Substitutions in a nanobody against a Rhizobium ArsR family regulator

The target was an ArsR family transcriptional regulator from Rhizobium.

Target sequence: MPDQATVDRFRVHDAAHYLRNMSHQTRLRIVCVLAGGERSVGELQDALDMPQAAVSQQLAKLRSGGIVTERRTGRQVYYRVIHSETIDLLQMLSGMFPAGDRGRS

Starting nanobody sequence: QVQLVESGGALVQPGGSLRLSCAASGFTFNFGVVRWYRQAPGKEREWVAGMVDFIDLTSYEDSVKGRFTISRDDARNTVYLQMNSLKPEDTAVYYCNVFKGREYWGQGTQVTVSS

This is the structural model for those sequences.
């Protein structure tokens, strides 16, 4: 049997939960937008061309997955990425699956 | 280590323009994610603009859309914020924020727009 300490050098169950909540086209797009800075639901609606209810539903899943959290600033509620390392993950994914007008990064 | 040096802040009349620079030192790599923030006296710091380089995404806070443009010069390892049609409410200290493996902040540059 493999050494349990080697297999469990990080919290694998929590990481799997995190990845499950990232694994959706719309949620990846939301996180990519939030990598550039905090956004309100209205700003995310505009960036993604989506209805408020749809954006709010996906944000709820991202929050439940420990990917985003909210921050209040005056009259506004802004969402932000909890772990800055998520940005590194997105960068790696973009290098694996580049768009037509963008090479490996 | 990455160091960020902002420059270009000045006193300018309403309707004027300024270009802020954020130069990184210590390497020649492209920036990963670059953001501009600003903080007016007595107010909380607010996000102004962002560039997510690896997906070629730029975005702007509503009040600056059409007036501010974020851009990058890889040869100089520098990011710019071009600010046109400046208004008194744009008066603030402007901060460069970069994420590349970790988060870095500049010390800020003062922009003052007054008649």
């Amino acid at each position: 049997m493999p050494d349990q300490a080697t297999v469990d050098r990080f919290r694998v169950h929590d990481a799997a939960h995190y990845l499950r909540n990232m694994s959706h086209q719309t949620r990846l797009r939301i996180v990519c937008v939030l990598a550039g800075g905090e956004r309100s639901v209205g700003e995310l609606q505009d960036a993604l061309d989506m209805p408020q209810a749809a954006v709010s539903q996906q944000l709820a899943k991202l929050r439940s997955g420990g990917i985003v959290t909210e921050r209040r600033t005056g009259r506004q509620v802004y969402y932000r990425v909890i772990h800055s390392e998520t940005i590194d993950l997105l960068q790696m994914l973009s290098g694996m699956f580049p768009a037509g007008d963008r090479g490996r990064s | 280590q990455v160091q960020l040096v902002e420059s270009g802040g000045a006193l300018v009349q309403p309707g004027g323009s300024l270009r802020l620079s954020c130069a990184a030192s210590g390497f020649t790599f492209n920036f990963g994610v670059v953001r501009w923030y600003r903080q007016a006296p007595g107010k909380e710091r607010e996000w102004v603009a962002g560039m997510v380089d690896f997906i070629d995404l730029t975005s702007y806070e509503d009040s600056v859309k059409g007036r501010f443009t974020i851009s990058r010069d890889d040869a100089r390892n520098t990011v710019y914020l071009q600010m046109n049609s400046l208004k008194p409410e744009d008066t603030a200290v402007y901060y460069c924020n970069v994420f590349k493996g970790r988060e870095y902040w500049g010390q800020g540059t003062q922009v003052t727009v007054s008649s």

None of these binders was made or assayed, and every structure and binding effect described is a prediction.

Trial 1. Glutamate in place of Lys100, in the binder's CDR3 (numbered sequentially along the chain), left predicted binding essentially unchanged. Neither side chain kept a consistent contact with the target, which probably explained why reversing the charge mattered so little. The starting design remained the incumbent.

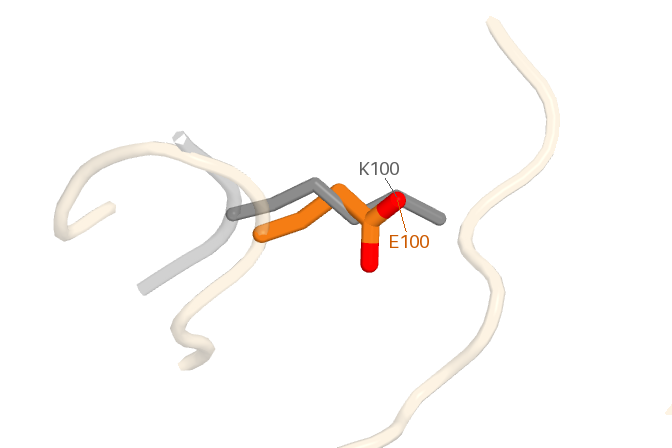
Glutamate (orange) in place of Lys100 (gray), with no target residue (blue in other close-ups) near enough to be drawn. In every panel, a dashed line is a polar contact in that particular model; some don't hold up in repeat predictions, and the text doesn't count them.

Trial 2. Asparagine in place of Phe99, in CDR3, gave a better predicted binder. The phenylalanine had rested against target Ser84, Ile87 and Asp88, whereas asparagine touched only Ile87. Elsewhere, binder Phe54 left Ile87, and binder Asp62 no longer sat near the like charge of target Asp46. A small amide may have suited this partly polar helix better than an aromatic ring, and reduced repulsion may also have helped. This variant became the incumbent.

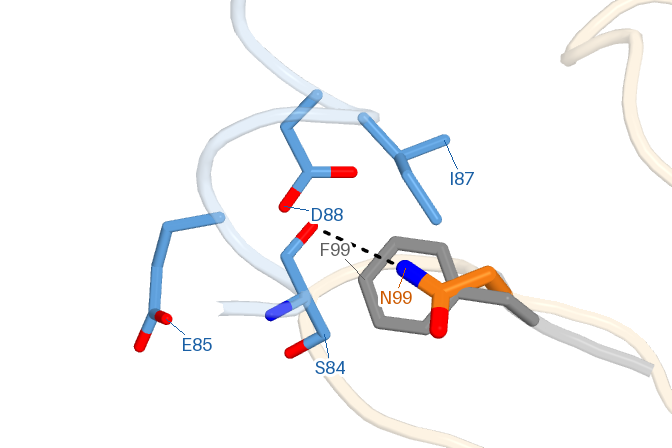
Asparagine in place of Phe99, beside target Ser84, Glu85, Ile87 and Asp88.

Trial 3. With phenylalanine in place of Val52, in CDR2, computed binding went down sharply. Valine had fitted against target Ala35, but the variant could not be placed reliably on the target. The ring was probably too large for that space, and valine was kept.

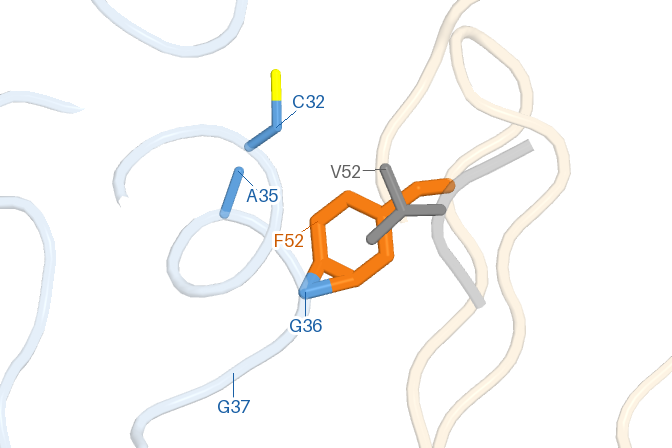
Phenylalanine in place of Val52, with target Cys32, Ala35, Gly36 and Gly37.

Trial 4. Tyrosine in place of Leu57, in CDR2, improved the modelled interface greatly. Leucine had reached only target Val33, while tyrosine also covered Arg39 and Ala47. The backbones of binder Tyr60 and binder Val33 gained hydrogen bonds to target Arg39 and Gln91, respectively, although binder Arg35 lost its bond to the backbone of target Ala35. A ring with a polar tip plausibly suited a patch that mixed nonpolar and charged residues. Tyr57 joined Asn99 in the incumbent.

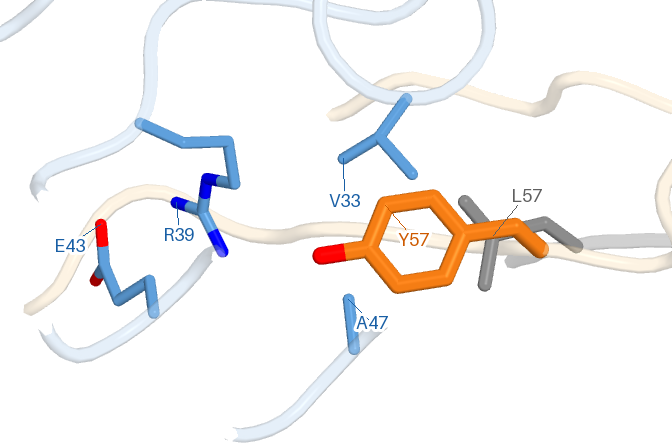
Tyrosine in place of Leu57, near target Val33, Arg39, Glu43 and Ala47.

Trial 5. Glutamate in place of Lys100, now on the new incumbent, made no appreciable difference to predicted binding. The lysine's backbone had hydrogen-bonded to target Asp88, whereas glutamate only grazed Asp88 and Gln91. Binder Asn99 traded a bond to target Ser84 for one to Asp88, so the local network appeared able to rearrange. The substitution was not carried forward.

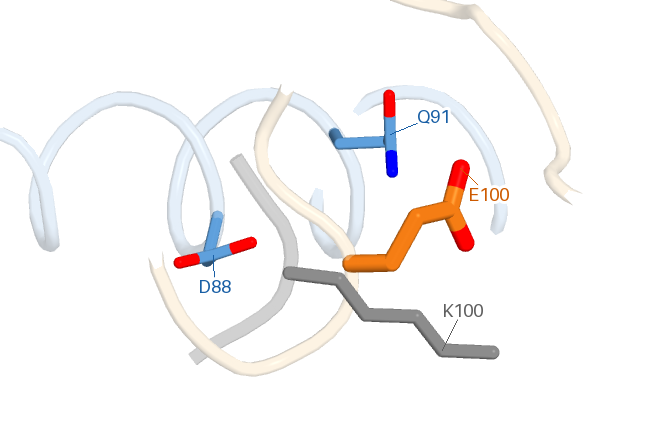
Glutamate in place of Lys100, with target Asp88 and Gln91.

Trial 6. Glycine in place of Ser59, in CDR2, weakened predicted binding. Serine had lain against target Arg39, and glycine, with no side chain, made no lasting contact. Hydrogen bonds from binder Asn99 to target Ser84 and from binder Val33 to target Gln91 also disappeared, suggesting that this small residue helped seat the wider interface. Ser59 stayed.

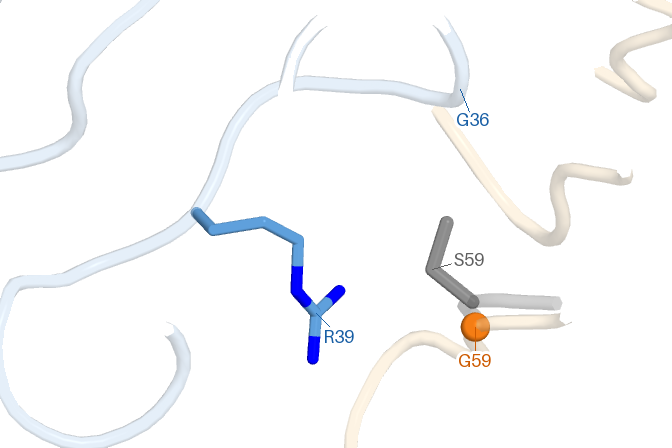
Glycine in place of Ser59, near target Gly36 and Arg39.

Trial 7. With methionine in place of Phe54, in CDR2, computed binding stayed about level. Methionine met the same target residues as the ring had: Cys32, Leu90, Gln91 and Ser94. A large, flexible hydrophobic side chain apparently filled this site between helices about as well as an aromatic one. The incumbent kept Phe54.

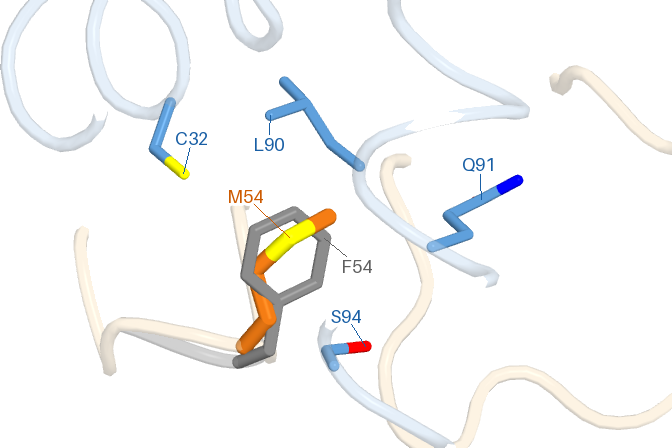
Methionine in place of Phe54, among target Cys32, Leu90, Gln91 and Ser94.

Trial 8. Phenylalanine in place of Tyr57 produced a much poorer predicted binder. The ring still touched target Val33 and Ala47, but both it and binder Ser59 lost their packing against target Arg39. Only the hydroxyl had been removed, so that group seemed important for engaging the arginine, although no hydrogen bond from it was identified. Tyrosine was retained.

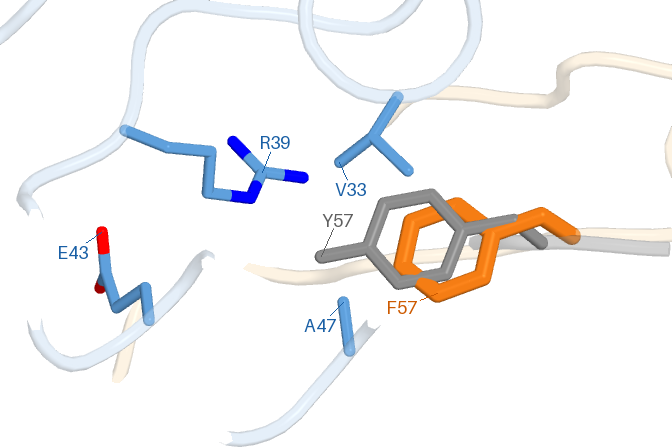
Phenylalanine in place of Tyr57, with target Val33, Arg39, Glu43 and Ala47.

Trial 9. Serine in place of Phe29, in CDR1, left predicted binding much as it was. Neither residue engaged the target steadily, and a contact lost between binder Glu103 and target Ser84 had no evident cost. The incumbent stood.

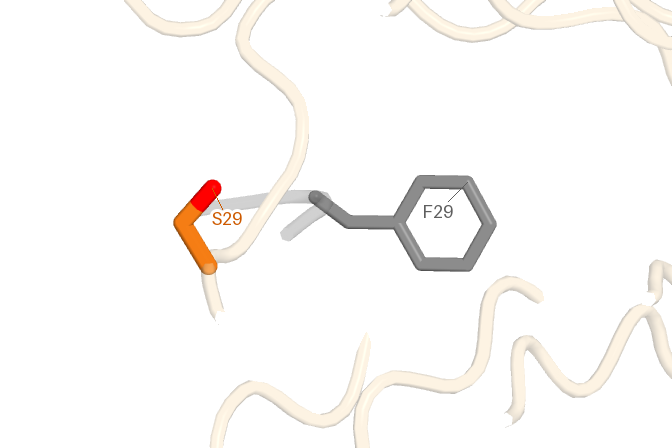
Serine in place of Phe29, with the old binder laid onto the new pose and no target residue close enough to draw.

Trial 10. With tryptophan in place of Tyr57, the modelled interface deteriorated markedly. Tryptophan kept the contact with target Ala47 but gave up Val33 and Arg39, and binder Phe54 came away from target Cys32. The bulkier double ring probably could not lie as tyrosine did, so aromatic character alone seemed insufficient. The substitution was dropped.

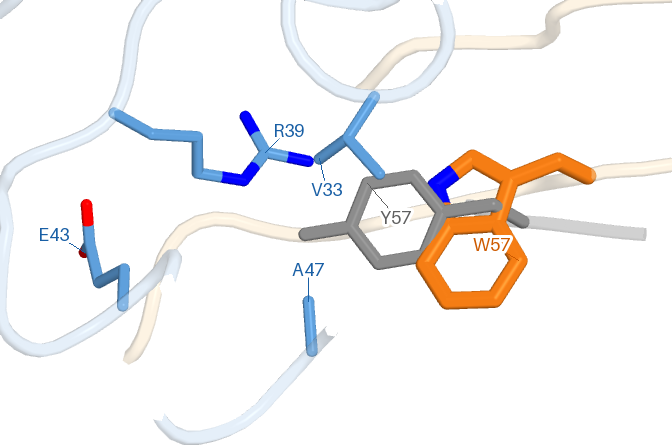
Tryptophan in place of Tyr57, beside target Val33, Arg39, Glu43 and Ala47.

Trial 11. Tryptophan in place of Val52 reduced predicted binding severely. Where valine had sat against target Ala35, the variant yielded no dependable bound arrangement. Together with trial 3, this suggested a tight space that could not take an aromatic ring. Val52 remained.

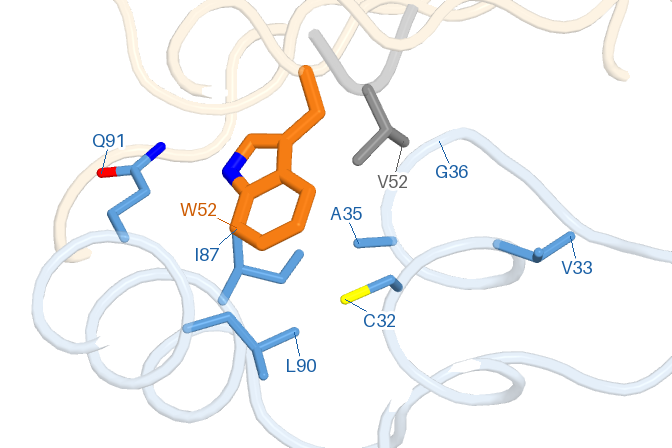
Tryptophan in place of Val52, with target residues including Cys32, Ala35, Ile87 and Leu90.

Trial 12. Glycine in place of Asn99 made predicted binding far weaker. In the incumbent, asparagine hydrogen-bonded to the side chain and backbone of target Ser84, lay against Ile87 and bonded to Gln91 through its own backbone. Glycine only brushed Ser84 and Ile87, and a new salt bridge from binder Glu44 to target Arg71 did not make up the loss. The gain in trial 2 therefore seemed to reflect more than the removal of bulk. Asn99 was kept.

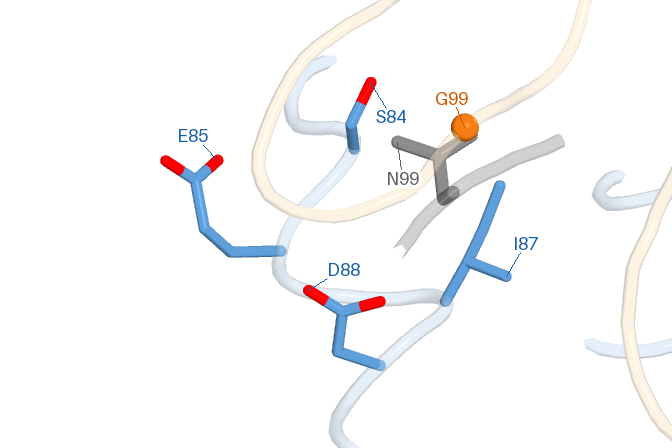
Glycine in place of Asn99, near target Ser84, Glu85, Ile87 and Asp88.

Trial 13. With valine in place of Ile55, in CDR2, computed binding went down steeply. Isoleucine had spanned target Cys32 and Val33, but valine, one carbon smaller, reached only Cys32. Neighbouring binder Phe54 also lost its contact with Cys32. The extra reach apparently helped hold the loop against this helix, and the incumbent retained isoleucine.

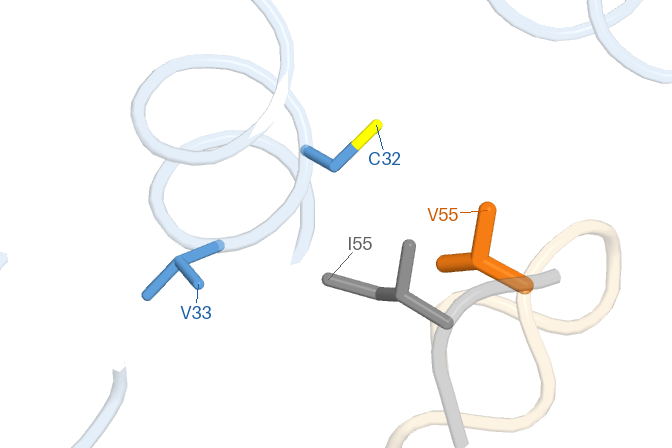
Valine in place of Ile55, with target Cys32 and Val33.

Trial 14. Serine in place of Phe54 gave a far poorer predicted binder. The ring had bridged target Cys32, Leu90, Gln91 and Ser94, and without it no trustworthy pose emerged. Since methionine had been tolerated, the likely requirement was hydrophobic bulk, which a small polar residue could not supply. The variant was set aside.

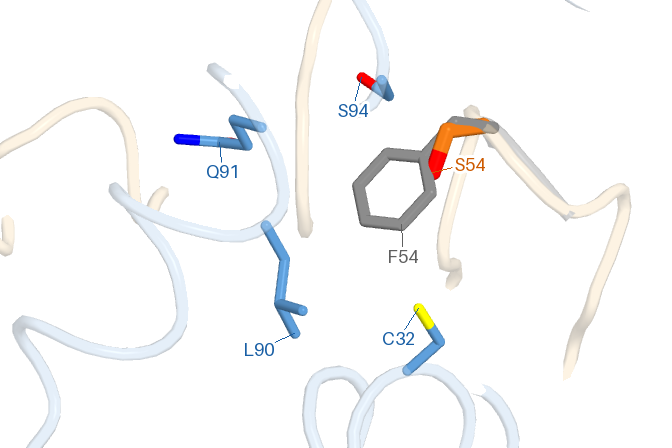
Serine in place of Phe54, with the variant laid onto the earlier design's pose beside target Cys32, Leu90, Gln91 and Ser94.

Trial 15. Alanine in place of Gly50, in CDR2, caused the modelled interface to deteriorate greatly. Both residues only skimmed target Gly36, but the binder shifted. Binder Arg35 lost its packing against Gly36, and framework Trp47 lost its hydrogen bond to that residue's backbone. Even a methyl group may have been too much where the chains approached so closely. Gly50 stayed.

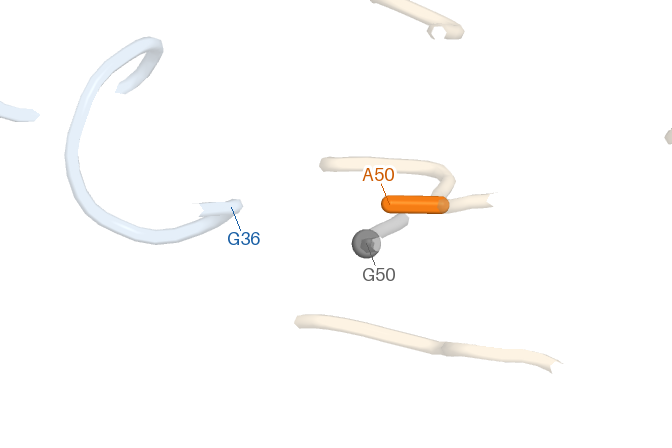
Alanine in place of Gly50, next to target Gly36.

Trial 16. Isoleucine in place of Gly32, in CDR1, made predicted binding stronger. Like glycine, it had only a marginal contact with target Gln91, so direct packing did not explain the gain. However, binder Phe31 now met target Ser94 and Pro98, and binder Asp53 formed a salt bridge with target Arg102. The branched residue may have steadied the loop in a useful shape. This variant became the incumbent.

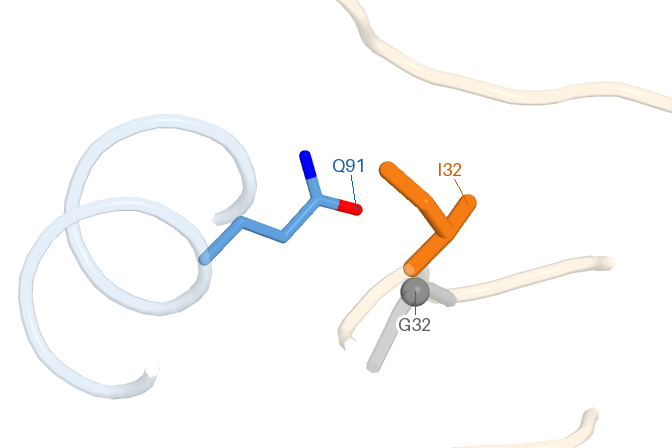
Isoleucine in place of Gly32, near target Gln91.

Trial 17. With methionine in place of Phe31, in CDR1, predicted binding was effectively unchanged. Phenylalanine had touched target Ser94, Pro98, Arg102 and Gly103, while methionine kept only Ser94, and the salt bridge from binder Asp53 to Arg102 disappeared. Either those contacts contributed little, or new packing of binder Ile32 against target Gln91 offset their loss. Phe31 was retained.

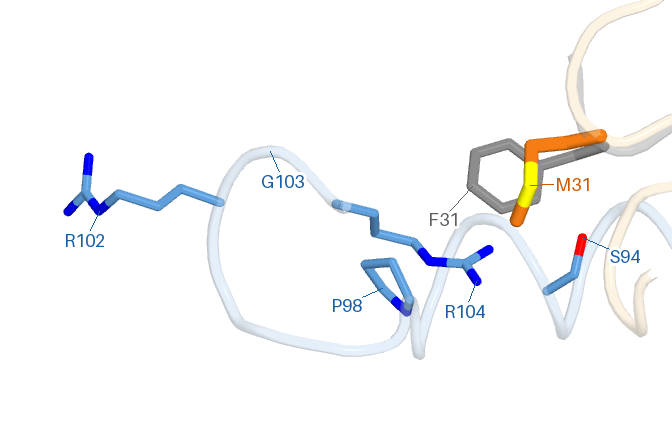
Methionine in place of Phe31, with target Ser94, Pro98, Arg102, Gly103 and Arg104.

The best design overall came from trial 16. It carried isoleucine in place of Gly32, tyrosine in place of Leu57 and asparagine in place of Phe99. It was a far better predicted binder than the starting nanobody, and its interface was modelled with confidence.

Final sequence: QVQLVESGGALVQPGGSLRLSCAASGFTFNFIVVRWYRQAPGKEREWVAGMVDFIDYTSYEDSVKGRFTISRDDARNTVYLQMNSLKPEDTAVYYCNVNKGREYWGQGTQVTVSS

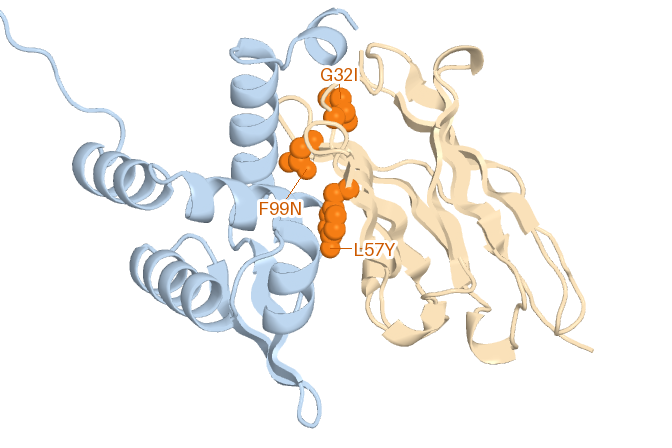
The whole final complex, with the target pale blue, the binder pale orange and the side chains of binder Ile32, Tyr57 and Asn99 as orange spheres.

The predictions favored a closely fitted CDR2 against the target stretch from Cys32 to Arg39. Binder position 57 did best with tyrosine, which spanned target Val33, Arg39 and Ala47 as leucine, phenylalanine and tryptophan did not. Position 54 called for a large hydrophobic residue, either phenylalanine or methionine, and position 55 for the reach of isoleucine. Smaller residues were preferred nearby: glycine at binder position 50, valine at 52 and serine at 59.

Along the target helix from Ser84 to Ser94, the predictions favored a compact hydrogen-bonding residue, asparagine, at binder position 99, and isoleucine over glycine at position 32, probably for an indirect reason. The substitutions tried at binder positions 29, 31 and 100 made little difference. For predicted binding, the changes to avoid were added bulk at 50 or 52, trimmed side chains at 54, 55 or 59, glycine at 99 and loss of the tyrosine hydroxyl at 57.